Edits to an antibody Fv directed at a MoaD/ThiS family protein

The target is a MoaD/ThiS family protein from the Terrabacteria group.

Target sequence: MTSIELRLPSMLASAAGGSTRIRVTGETARQALDDAFARHPLLRTHLLDEEGHVREHVHLFLNEDDIRERLAAELHEGDQLVVLQQMSGGRS

Starting Fv, numbered sequentially along each chain: VH: QVQLVQSGAELKKPGSSVKVSCKASGYTFKGGSMNWVKQAPGQGLEWIGRIFLPSDHTHYNQDFKDKATLTVDKSTNTAYMELSSLRSEDTAVYYCAREKGSILIDWGQGTLVTVSS VL: DIQMTQSPSTLSASVGDRVTITCKASENVNDFLSWYQQKPGKAPKLLIYGASNLGTGVPSRFSGSGSGTDFTLTISSLQPDDFATYYCGQNSNDPMTFGQGTKVEVK

In silico complex, binder last:
């Protein structure tokens, strides 16, 4: 089990207990997300669809890698999961 | 090991714009975020915003949303901050700072921007 | 926005003194709090991260404590190199915010 930082968009802070950063535990990105969802159930609704896939406007990065299709990705000490809602295309 | 070198001091007139550069070495612009911080003369630190390098997604302090534009050129490992419609209260030292996890671990030397008529 | 309030704003001290600086957050920031040291004309330097962890190369006379909303930076025995301005900063929630600073100056 690896403990890492999950970073959220600021508009999701209320769904995560008022913070855009939470510590999560898991061997994979999927498990770490499930740890977050166990403590913050509303967060799951914002990030995953009914079938458990990352929603189309949500980006999920493990460090520099987009892993929306690779939630089985293995976690290592010092990793960071970053959730973004992609809004680039000009000023944000 | 990681170095952030910023462009030199700028003297600008009100109404103009300025683009400050921040070139990194010992660190590739593939992961993490580059942050920018303002320090007006004799004042504390004020966060301007950050750019998340993997996706170019930006987050701005609301106070700077119409003032600053953050960009990055990954081919030159250089981050940029452009300040528009300069006014005297924009006179400050501006820092770039590398984010690792939740902390600003490496800072550039700062760029003084002076706005005067 | 999470407001960070430091006390005191200015502190006069002598070499060898124990110095204590406090930082209070208007909302819970868990342990996502850092302390920075800044000398005139130079960039801030990270001292403490995660409320209590020493940054690389930071002397052990520096220590940090606290969680949630109340945090303390302590210098156990002030050295000449420690006369500077100190800032706390939170990165728990956007916007990142800093305390107003505490200037530690020669008594």
């Amino acid at each position: 089990m690896t403990s890492i930082e999950l970073r959220l968009p600021s508009m999701l802070a209320s769904a995560a207990g008022g913070s855009t950063r939470i510590r999560v535990t898991g061997e994979t990105a999927r498990q770490a997300l499930d740890d977050a969802f166990a403590r913050h159930p509303l967060l799951r609704t914002h990030l995953l669809d009914e079938e458990g896939h990352v929603r189309e406007h949500v980006h999920l990065f493990l460090n520099e890698d987009d892993i929306r299709e690779r939630l089985a990705a293995e976690l290592h000490e010092g990793d960071q999961l970053v959730v973004l809602q992609q809004m680039s295309g000009g000023r944000s | 090991q990681v170095q952030l070198v910023q462009s030199g001091a700028e003297l600008k007139k009100p109404g103009s714009s300025v683009k400050v550069s921040c070139k990194a070495s010992g660190y590739t612009f593939k992961g993490g975020s580059m942050n920018w911080v303002k320090q007006a003369p004799g004042q504390g630190l004020e966060w301007i915003g950050r750019i998340f390098l993997p996706s170019d997604h930006t987050h701005y302090n609301q106070d700077f949303k119409d003032k600053a534009t953050l960009t990055v050129d990954k081919s030159t490992n250089t981050a940029y901050m452009e300040l528009s419609s300069l006014r005297s209260e924009d006179t400050a030292v501006y820092y770039c700072a590398r984010e690792k996890g939740s902390i600003l671990i490496d800072w550039g030397q700062g760029t003084l921007v002076t706005v005067s008529s | 926005d999470i407001q960070m309030t430091q006390s005191p704003s200015t502190l006069s001290a002598s070499v060898g003194d124990r110095v204590t600086i406090t930082c209070k957050a208007s909302e819970n920031v868990n342990d996502f709090l850092s302390w920075y040291q800044q000398k005139p004309g130079k960039a801030p330097k990270l001292l403490i991260y995660g409320a209590s962890n020493l940054g690389t190369g930071v002397p052990s006379r520096f220590s940090g404590s606290g969680s949630g909303t109340d945090f303390t930076l302590t210098i156990s025995s002030l050295q000449p190199d420690d006369f500077a301005t100190y800032y706390c900063g939170q990165n728990s929630n956007d916007p990142m915010t800093f305390g107003q600073g505490t200037k530690v100056e020669v008594k």

Every structure and effect described here is a prediction, and none rests on a binding measurement.

(1) The starting design serves as the first reference. The edit heavy S102I replaces a CDR-H3 serine that lies against target R21. It is expected to reduce affinity sharply and is not kept. No reliable pose emerges, so the cause is uncertain, though the loop may accommodate a larger, branched side chain poorly in this sequence context.

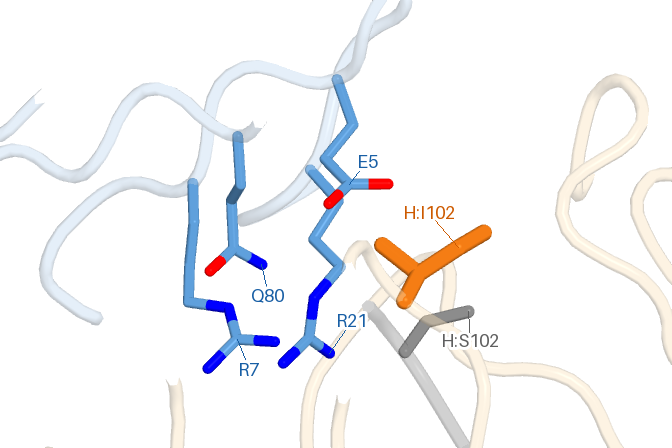
Heavy S102I is shown with the old side chain in gray, the new one in orange, and target E5, R7, R21 and Q80 in blue. Only one of the repeated predictions is pictured each time, with dashes for its possible hydrogen bonds; the discussion ignores those that don't recur across predictions.

(2) Light N91H + D94V alters CDR-L3, where N91 hydrogen-bonds to target R7 and R21 and D94 grazes target S10 and T20. A large reduction in affinity is expected, and the reference stands. The complex cannot be modelled with confidence. Removing an amide and a negative charge near two arginines may both be costly.

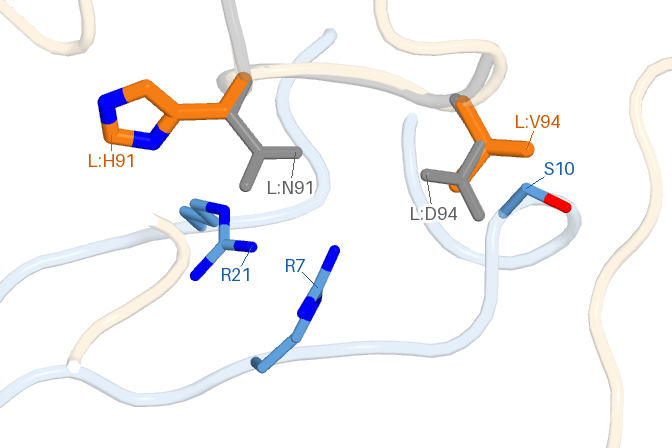
Light N91H + D94V is laid onto the earlier design's pose, with target R7, S10 and R21.

(3) Heavy K30Y + light D31L changes a CDR-H1 lysine resting on target E64 and a CDR-L1 aspartate salt-bridged to target R23. The pair is expected to reduce affinity greatly and is dropped. Its placement is uncertain, but leucine cannot form the salt bridge, and tyrosine gives up a positive charge near an acid.

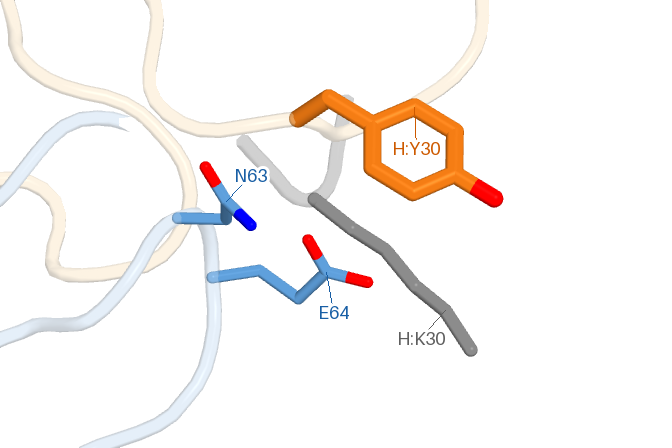
Heavy K30Y is superimposed on the earlier pose, beside target N63 and E64.

(4) In heavy S55T + light F32D + light N91K, the original serine contacts target F61, the phenylalanine covers target E5, R21 and R23, and the asparagine bonds to target R7 and R21. Expected affinity falls steeply, leaving the reference unchanged. Without a dependable pose, a lost aromatic surface and repulsion between lysine and the arginines are only plausible causes.

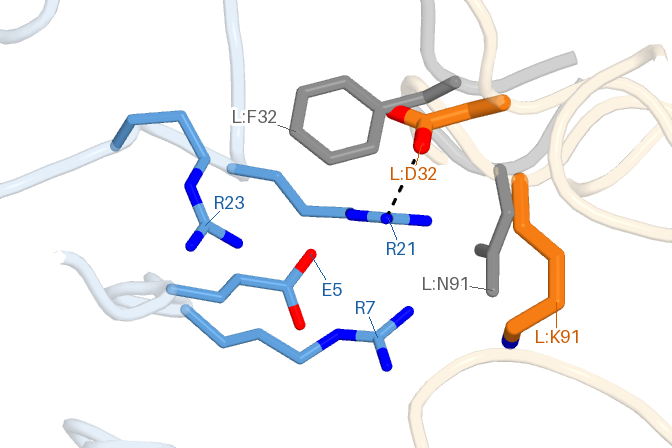
Light F32D + N91K is shown with target E5, R7, R21 and R23.

(5) Light S92G + N93Q edits a CDR-L3 serine hydrogen-bonded to target S19 and T20 and an asparagine bonded to the backbone of target G18. Affinity is expected to stay about the same, so the reference is retained. Both new residues merely brush the target, while heavy S102 gains a hydrogen bond to target R7 and light F32 meets target I22, perhaps in compensation.

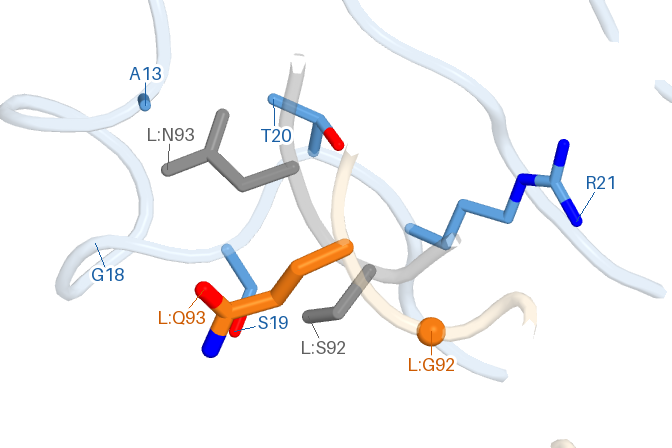
Light S92G + N93Q appears with target A13, G18, S19, T20 and R21.

(6) Heavy T58Y + heavy G101E + light N91S replaces a threonine grazing target S92, a glycine whose backbone bonds to target R21, and the asparagine serving target R7 and R21. The mutant is expected to reduce affinity and is set aside. No trustworthy pose is available to explain this, although serine may be too short to reproduce the asparagine's bonds.

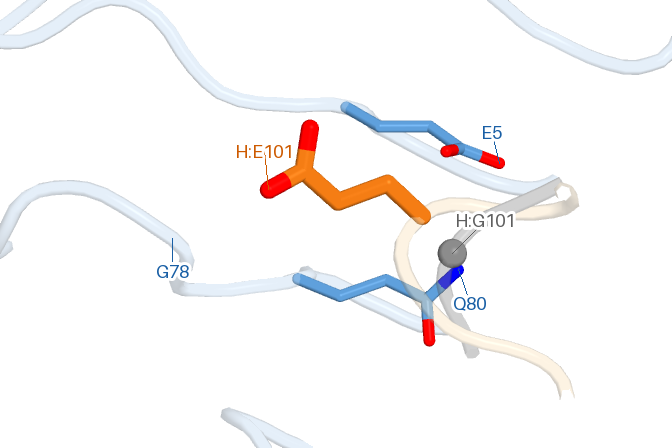
Heavy G101E is shown with target E5, G78 and Q80.

(7) Heavy S33D + S102I changes a CDR-H1 serine with no stable target contact and the CDR-H3 serine against target R21. It is expected to enhance affinity and becomes the reference. Heavy D33 forms a salt bridge with target R7, heavy I102 rests on target E5 and R21, and heavy H59 and light D94 gain hydrogen bonds to target S10. Only S33D separates this from mutant 1, suggesting that the new charge pair anchors an arrangement in which isoleucine fits.

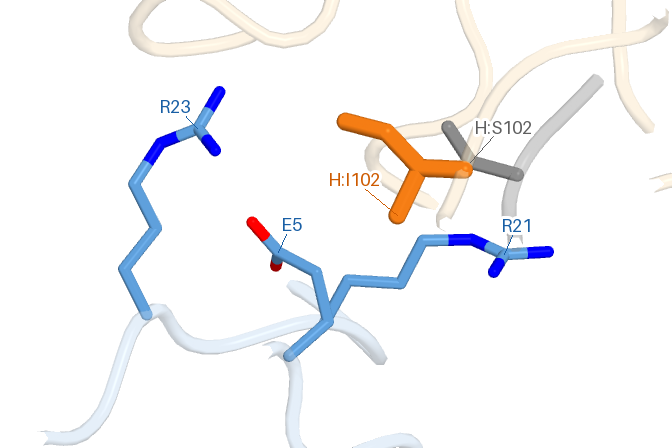
Heavy S102I appears with target E5, R21 and R23.

(8) Heavy F29R + D56G + G101N spans all three heavy CDRs. Of the original residues, only the glycine reaches the target, lightly, at R21 and Q80. Reduced affinity is expected, and the mutant is discarded. Heavy R29 skims target N63, heavy N101 skims target E5 and G78 to Q80, and heavy E99 loses its salt bridge to target R7. These changes single out no one edit.

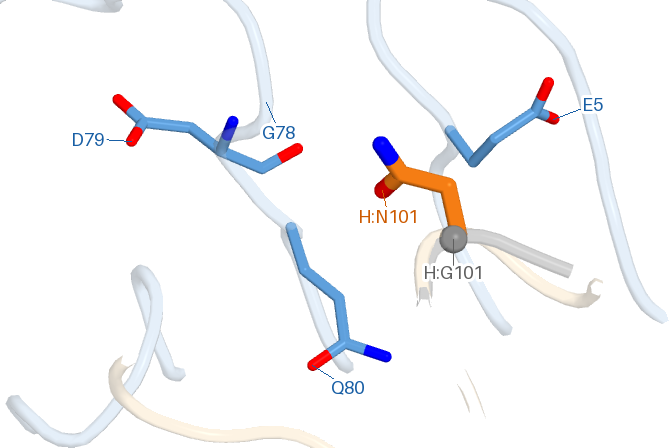
Heavy G101N is shown with target E5, G78, D79 and Q80.

(9) Heavy F29R + light N53R places arginines at CDR-H1 and CDR-L2 positions that lack persistent target contacts. The combination is expected to reduce affinity, so mutant 7 remains the reference. Heavy R29 grazes target N63, and heavy I102 leaves target R21. Light R53 approaches target R23 and heavy E99 approaches target E5, so repulsion between like charges may contribute.

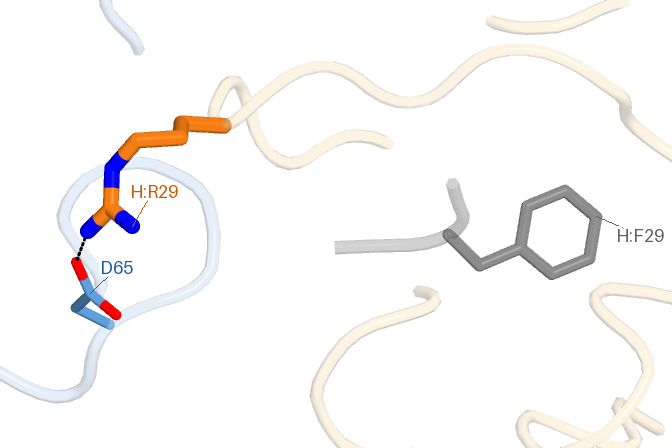
Heavy F29R is shown with target D65, the old binder laid onto the new pose.

(10) Heavy D33P + light N91V replaces the aspartate paired with target R7 and the asparagine that lies on target R21 and bonds to it through the backbone. The expected reduction in affinity is large, and neither edit is kept. No convincing pose results. Proline necessarily removes the salt bridge and may distort the backbone, but valine could share the blame.

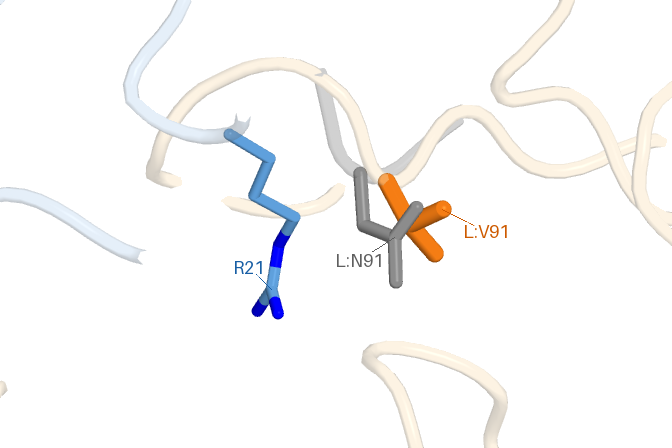
Light N91V is laid onto the earlier pose, beside target R21.

(11) In heavy T58V + heavy G101N + light N53R, the original threonine brushes target G90 and R91, the glycine brushes target R21 and Q80, and the asparagine has no regular partner. Affinity is expected to decline, and the reference holds. Heavy V58 and N101 make only glancing contacts, and light R53 makes none that last. Light S92 trades a backbone bond to target S19 for one to target R21. The contacts offer no clear explanation.

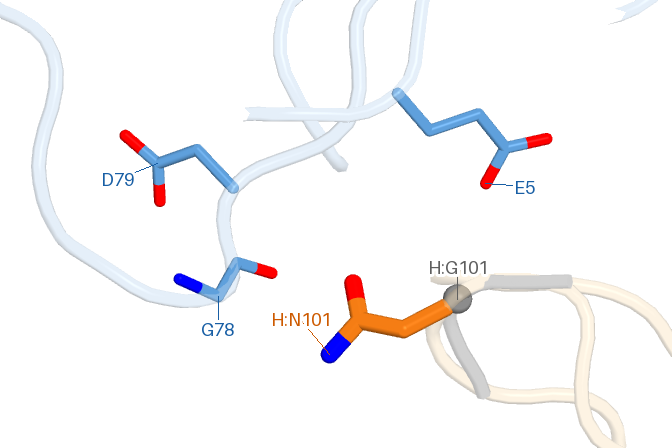
Heavy G101N appears with target E5, G78 and D79.

(12) Heavy F29R + G101N + I103T changes the glycine near target R21 and Q80 and two hydrophobic residues without stable target contacts. Enhanced affinity is expected, and all three edits enter the reference. Heavy R29 grazes target N63 and E64, while heavy N101 and T103 have no lasting partners. Target R7 loses its packing with heavy R50 and its salt bridge with heavy E99, so the contacts do not explain the gain. Comparison with mutant 8 points to adding I103T, keeping heavy D56, or both, possibly through loop shape.

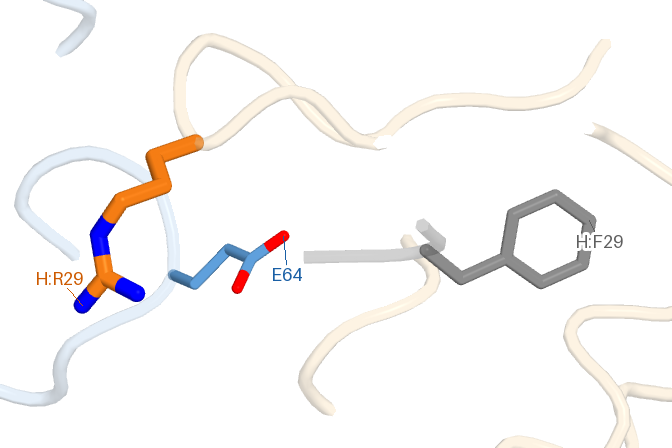
Heavy F29R is shown with target E64, the old binder superimposed on the new pose.

(13) Heavy S55V edits the CDR-H2 serine lying against target F61. This edit alone is expected to enhance affinity and is carried into the reference. Valine keeps the contact, and its nonpolar side chain probably suits the aromatic ring better than a hydroxyl does. The gain comes even though heavy P54 leaves target F61 and light N91 loses its backbone bond to target R21.

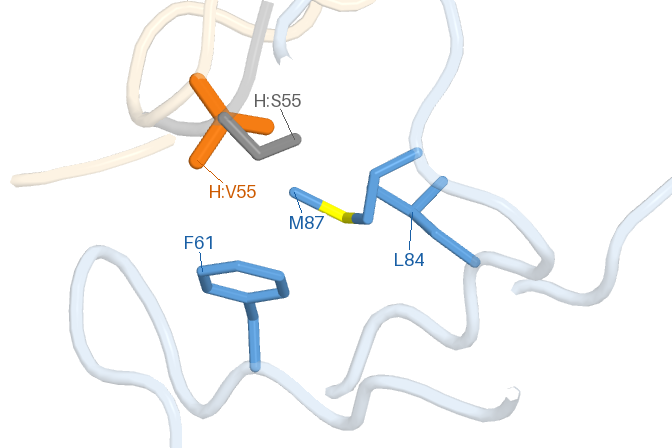
Heavy S55V is shown with target F61, L84 and M87.

(14) Heavy L53R + heavy H59V + light N53R replaces a histidine lightly touching target S10 and two residues with no settled contacts. Expected affinity is essentially unchanged, and mutant 13 stays the reference. Salt bridges form between heavy R53 and target E64 and between heavy R29 and target D65, but heavy V59 and light D94 fail to hold target S10. Gains and losses may cancel, or the new bridges may scarcely repay the cost of displacing water.

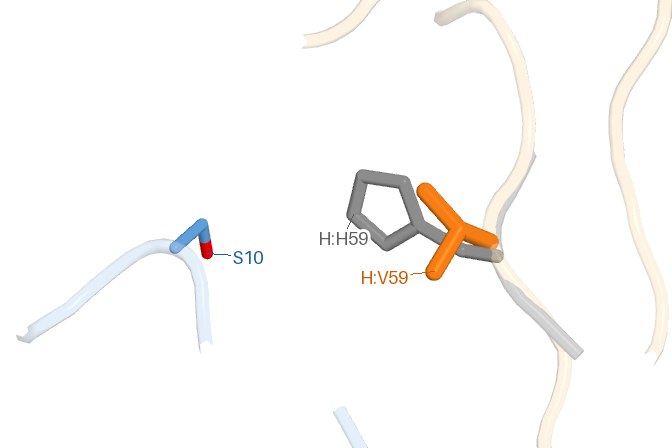
Heavy H59V appears beside target S10.

(15) Light N53R is now made alone, at a CDR-L2 position with no consistent target partner. It is expected to leave affinity much as it was and is not adopted. The arginine also finds no partner, which suggests that it has little to contribute in this background.

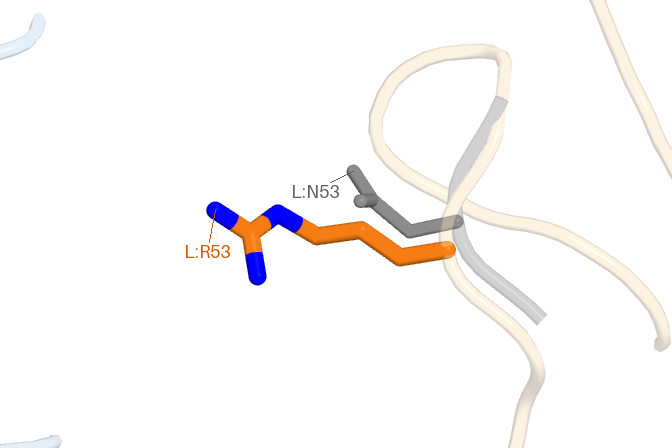
Light N53R is shown with no target residue close enough to draw.

(16) Heavy K30A + light D31S shortens a lysine that now only grazes target N63 and the aspartate paired with target R23. The mutant is expected to reduce affinity severely and is rejected. Heavy A30 skims target E64, light S31 has no stable contact, and light D94 loses its bond to target S10. The missing salt bridge is the likeliest cause, although here, as in mutant 3, both positions change together.

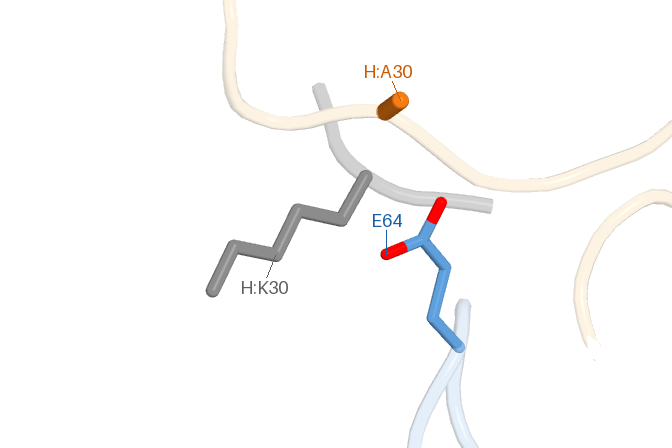
Heavy K30A is shown beside target E64.

(17) Heavy G31K + heavy R50I + light S92A replaces a glycine brushing target N63 and E64, an arginine lying against target R7 and near target R21, and the serine bonded to target S19 and T20. A large loss of affinity is expected, and the reference is retained. Heavy K31 bonds to the backbone of target G78, heavy I50 hardly reaches the arginines, and light A92 keeps only the backbone bonds. New salt bridges join heavy E99 to target R7 and light D94 to target R21. Heavy R50 may supply packing worth more than its repulsion, but no mutant isolates it.

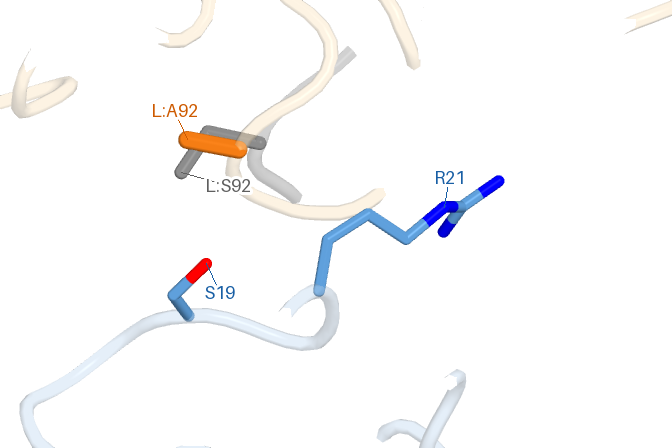
Light S92A appears with target S19 and R21.

(18) Heavy H57T replaces the CDR-H2 histidine resting on target L84. It is expected to reduce affinity and is not kept. Threonine only skims target L84 and M87, and light D94 loses its bond to target S10. The smaller side chain probably covers the leucine less well, a loss that new contacts with target Q80 and R21 apparently do not offset.

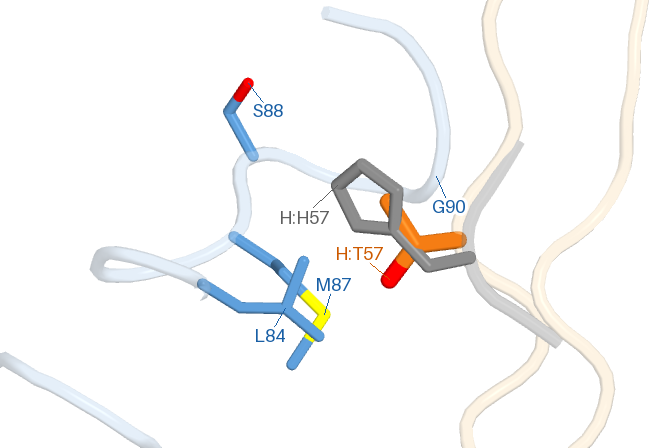
Heavy H57T is shown with target L84, M87, S88 and G90.

The best design overall is mutant 13, which carries heavy F29R + S33D + S55V + G101N + S102I + I103T. Its interface is modelled with confidence, and these edits together are expected to enhance affinity greatly over the start.

Final Fv: VH: QVQLVQSGAELKKPGSSVKVSCKASGYTRKGGDMNWVKQAPGQGLEWIGRIFLPVDHTHYNQDFKDKATLTVDKSTNTAYMELSSLRSEDTAVYYCAREKNITLIDWGQGTLVTVSS VL: DIQMTQSPSTLSASVGDRVTITCKASENVNDFLSWYQQKPGKAPKLLIYGASNLGTGVPSRFSGSGSGTDFTLTISSLQPDDFATYYCGQNSNDPMTFGQGTKVEVK

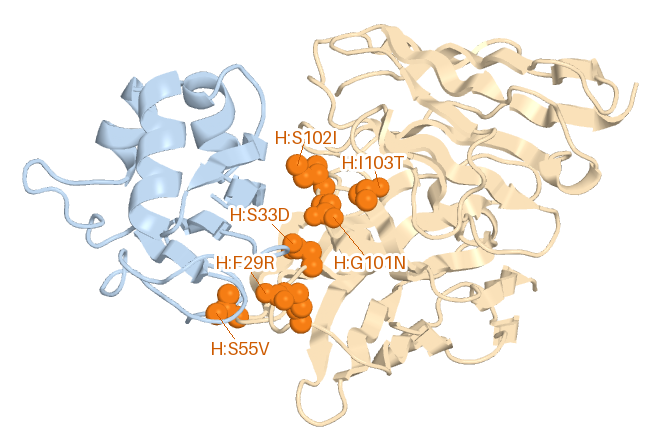
The final complex is shown with the target in pale blue, the binder in pale orange, and side chains that differ from the start as orange spheres.

The predictions favor a binder that meets the target's arginines with acids: heavy D33 for R7, heavy E99 for R21 and light D31 for R23. Of these, heavy D33 has the most direct support. Aromatic light F32 and aliphatic heavy I102 lie on the same surface, though the isoleucine is favored only in designs that also carry heavy D33. The target's hydrophobic patch of F61, V82 and L84 calls for nonpolar or ring-shaped side chains, supplied by heavy F52, V55 and H57, with single edits supporting the last two. Polar CDR-L3 residues complete the interface, with light N91 bonding to target R21 and light D94 to target S10, while light S92 and N93 tolerate at least one joint substitution.

The predictions disfavor serine in place of valine at heavy 55 and threonine in place of histidine at heavy 57. They also caution against replacing light D31, F32 or N91, or heavy K30 or R50, although that evidence comes entirely from combined edits. Extra positive charge at light 53 brings no predicted benefit, and additional salt bridges do not by themselves ensure higher predicted affinity.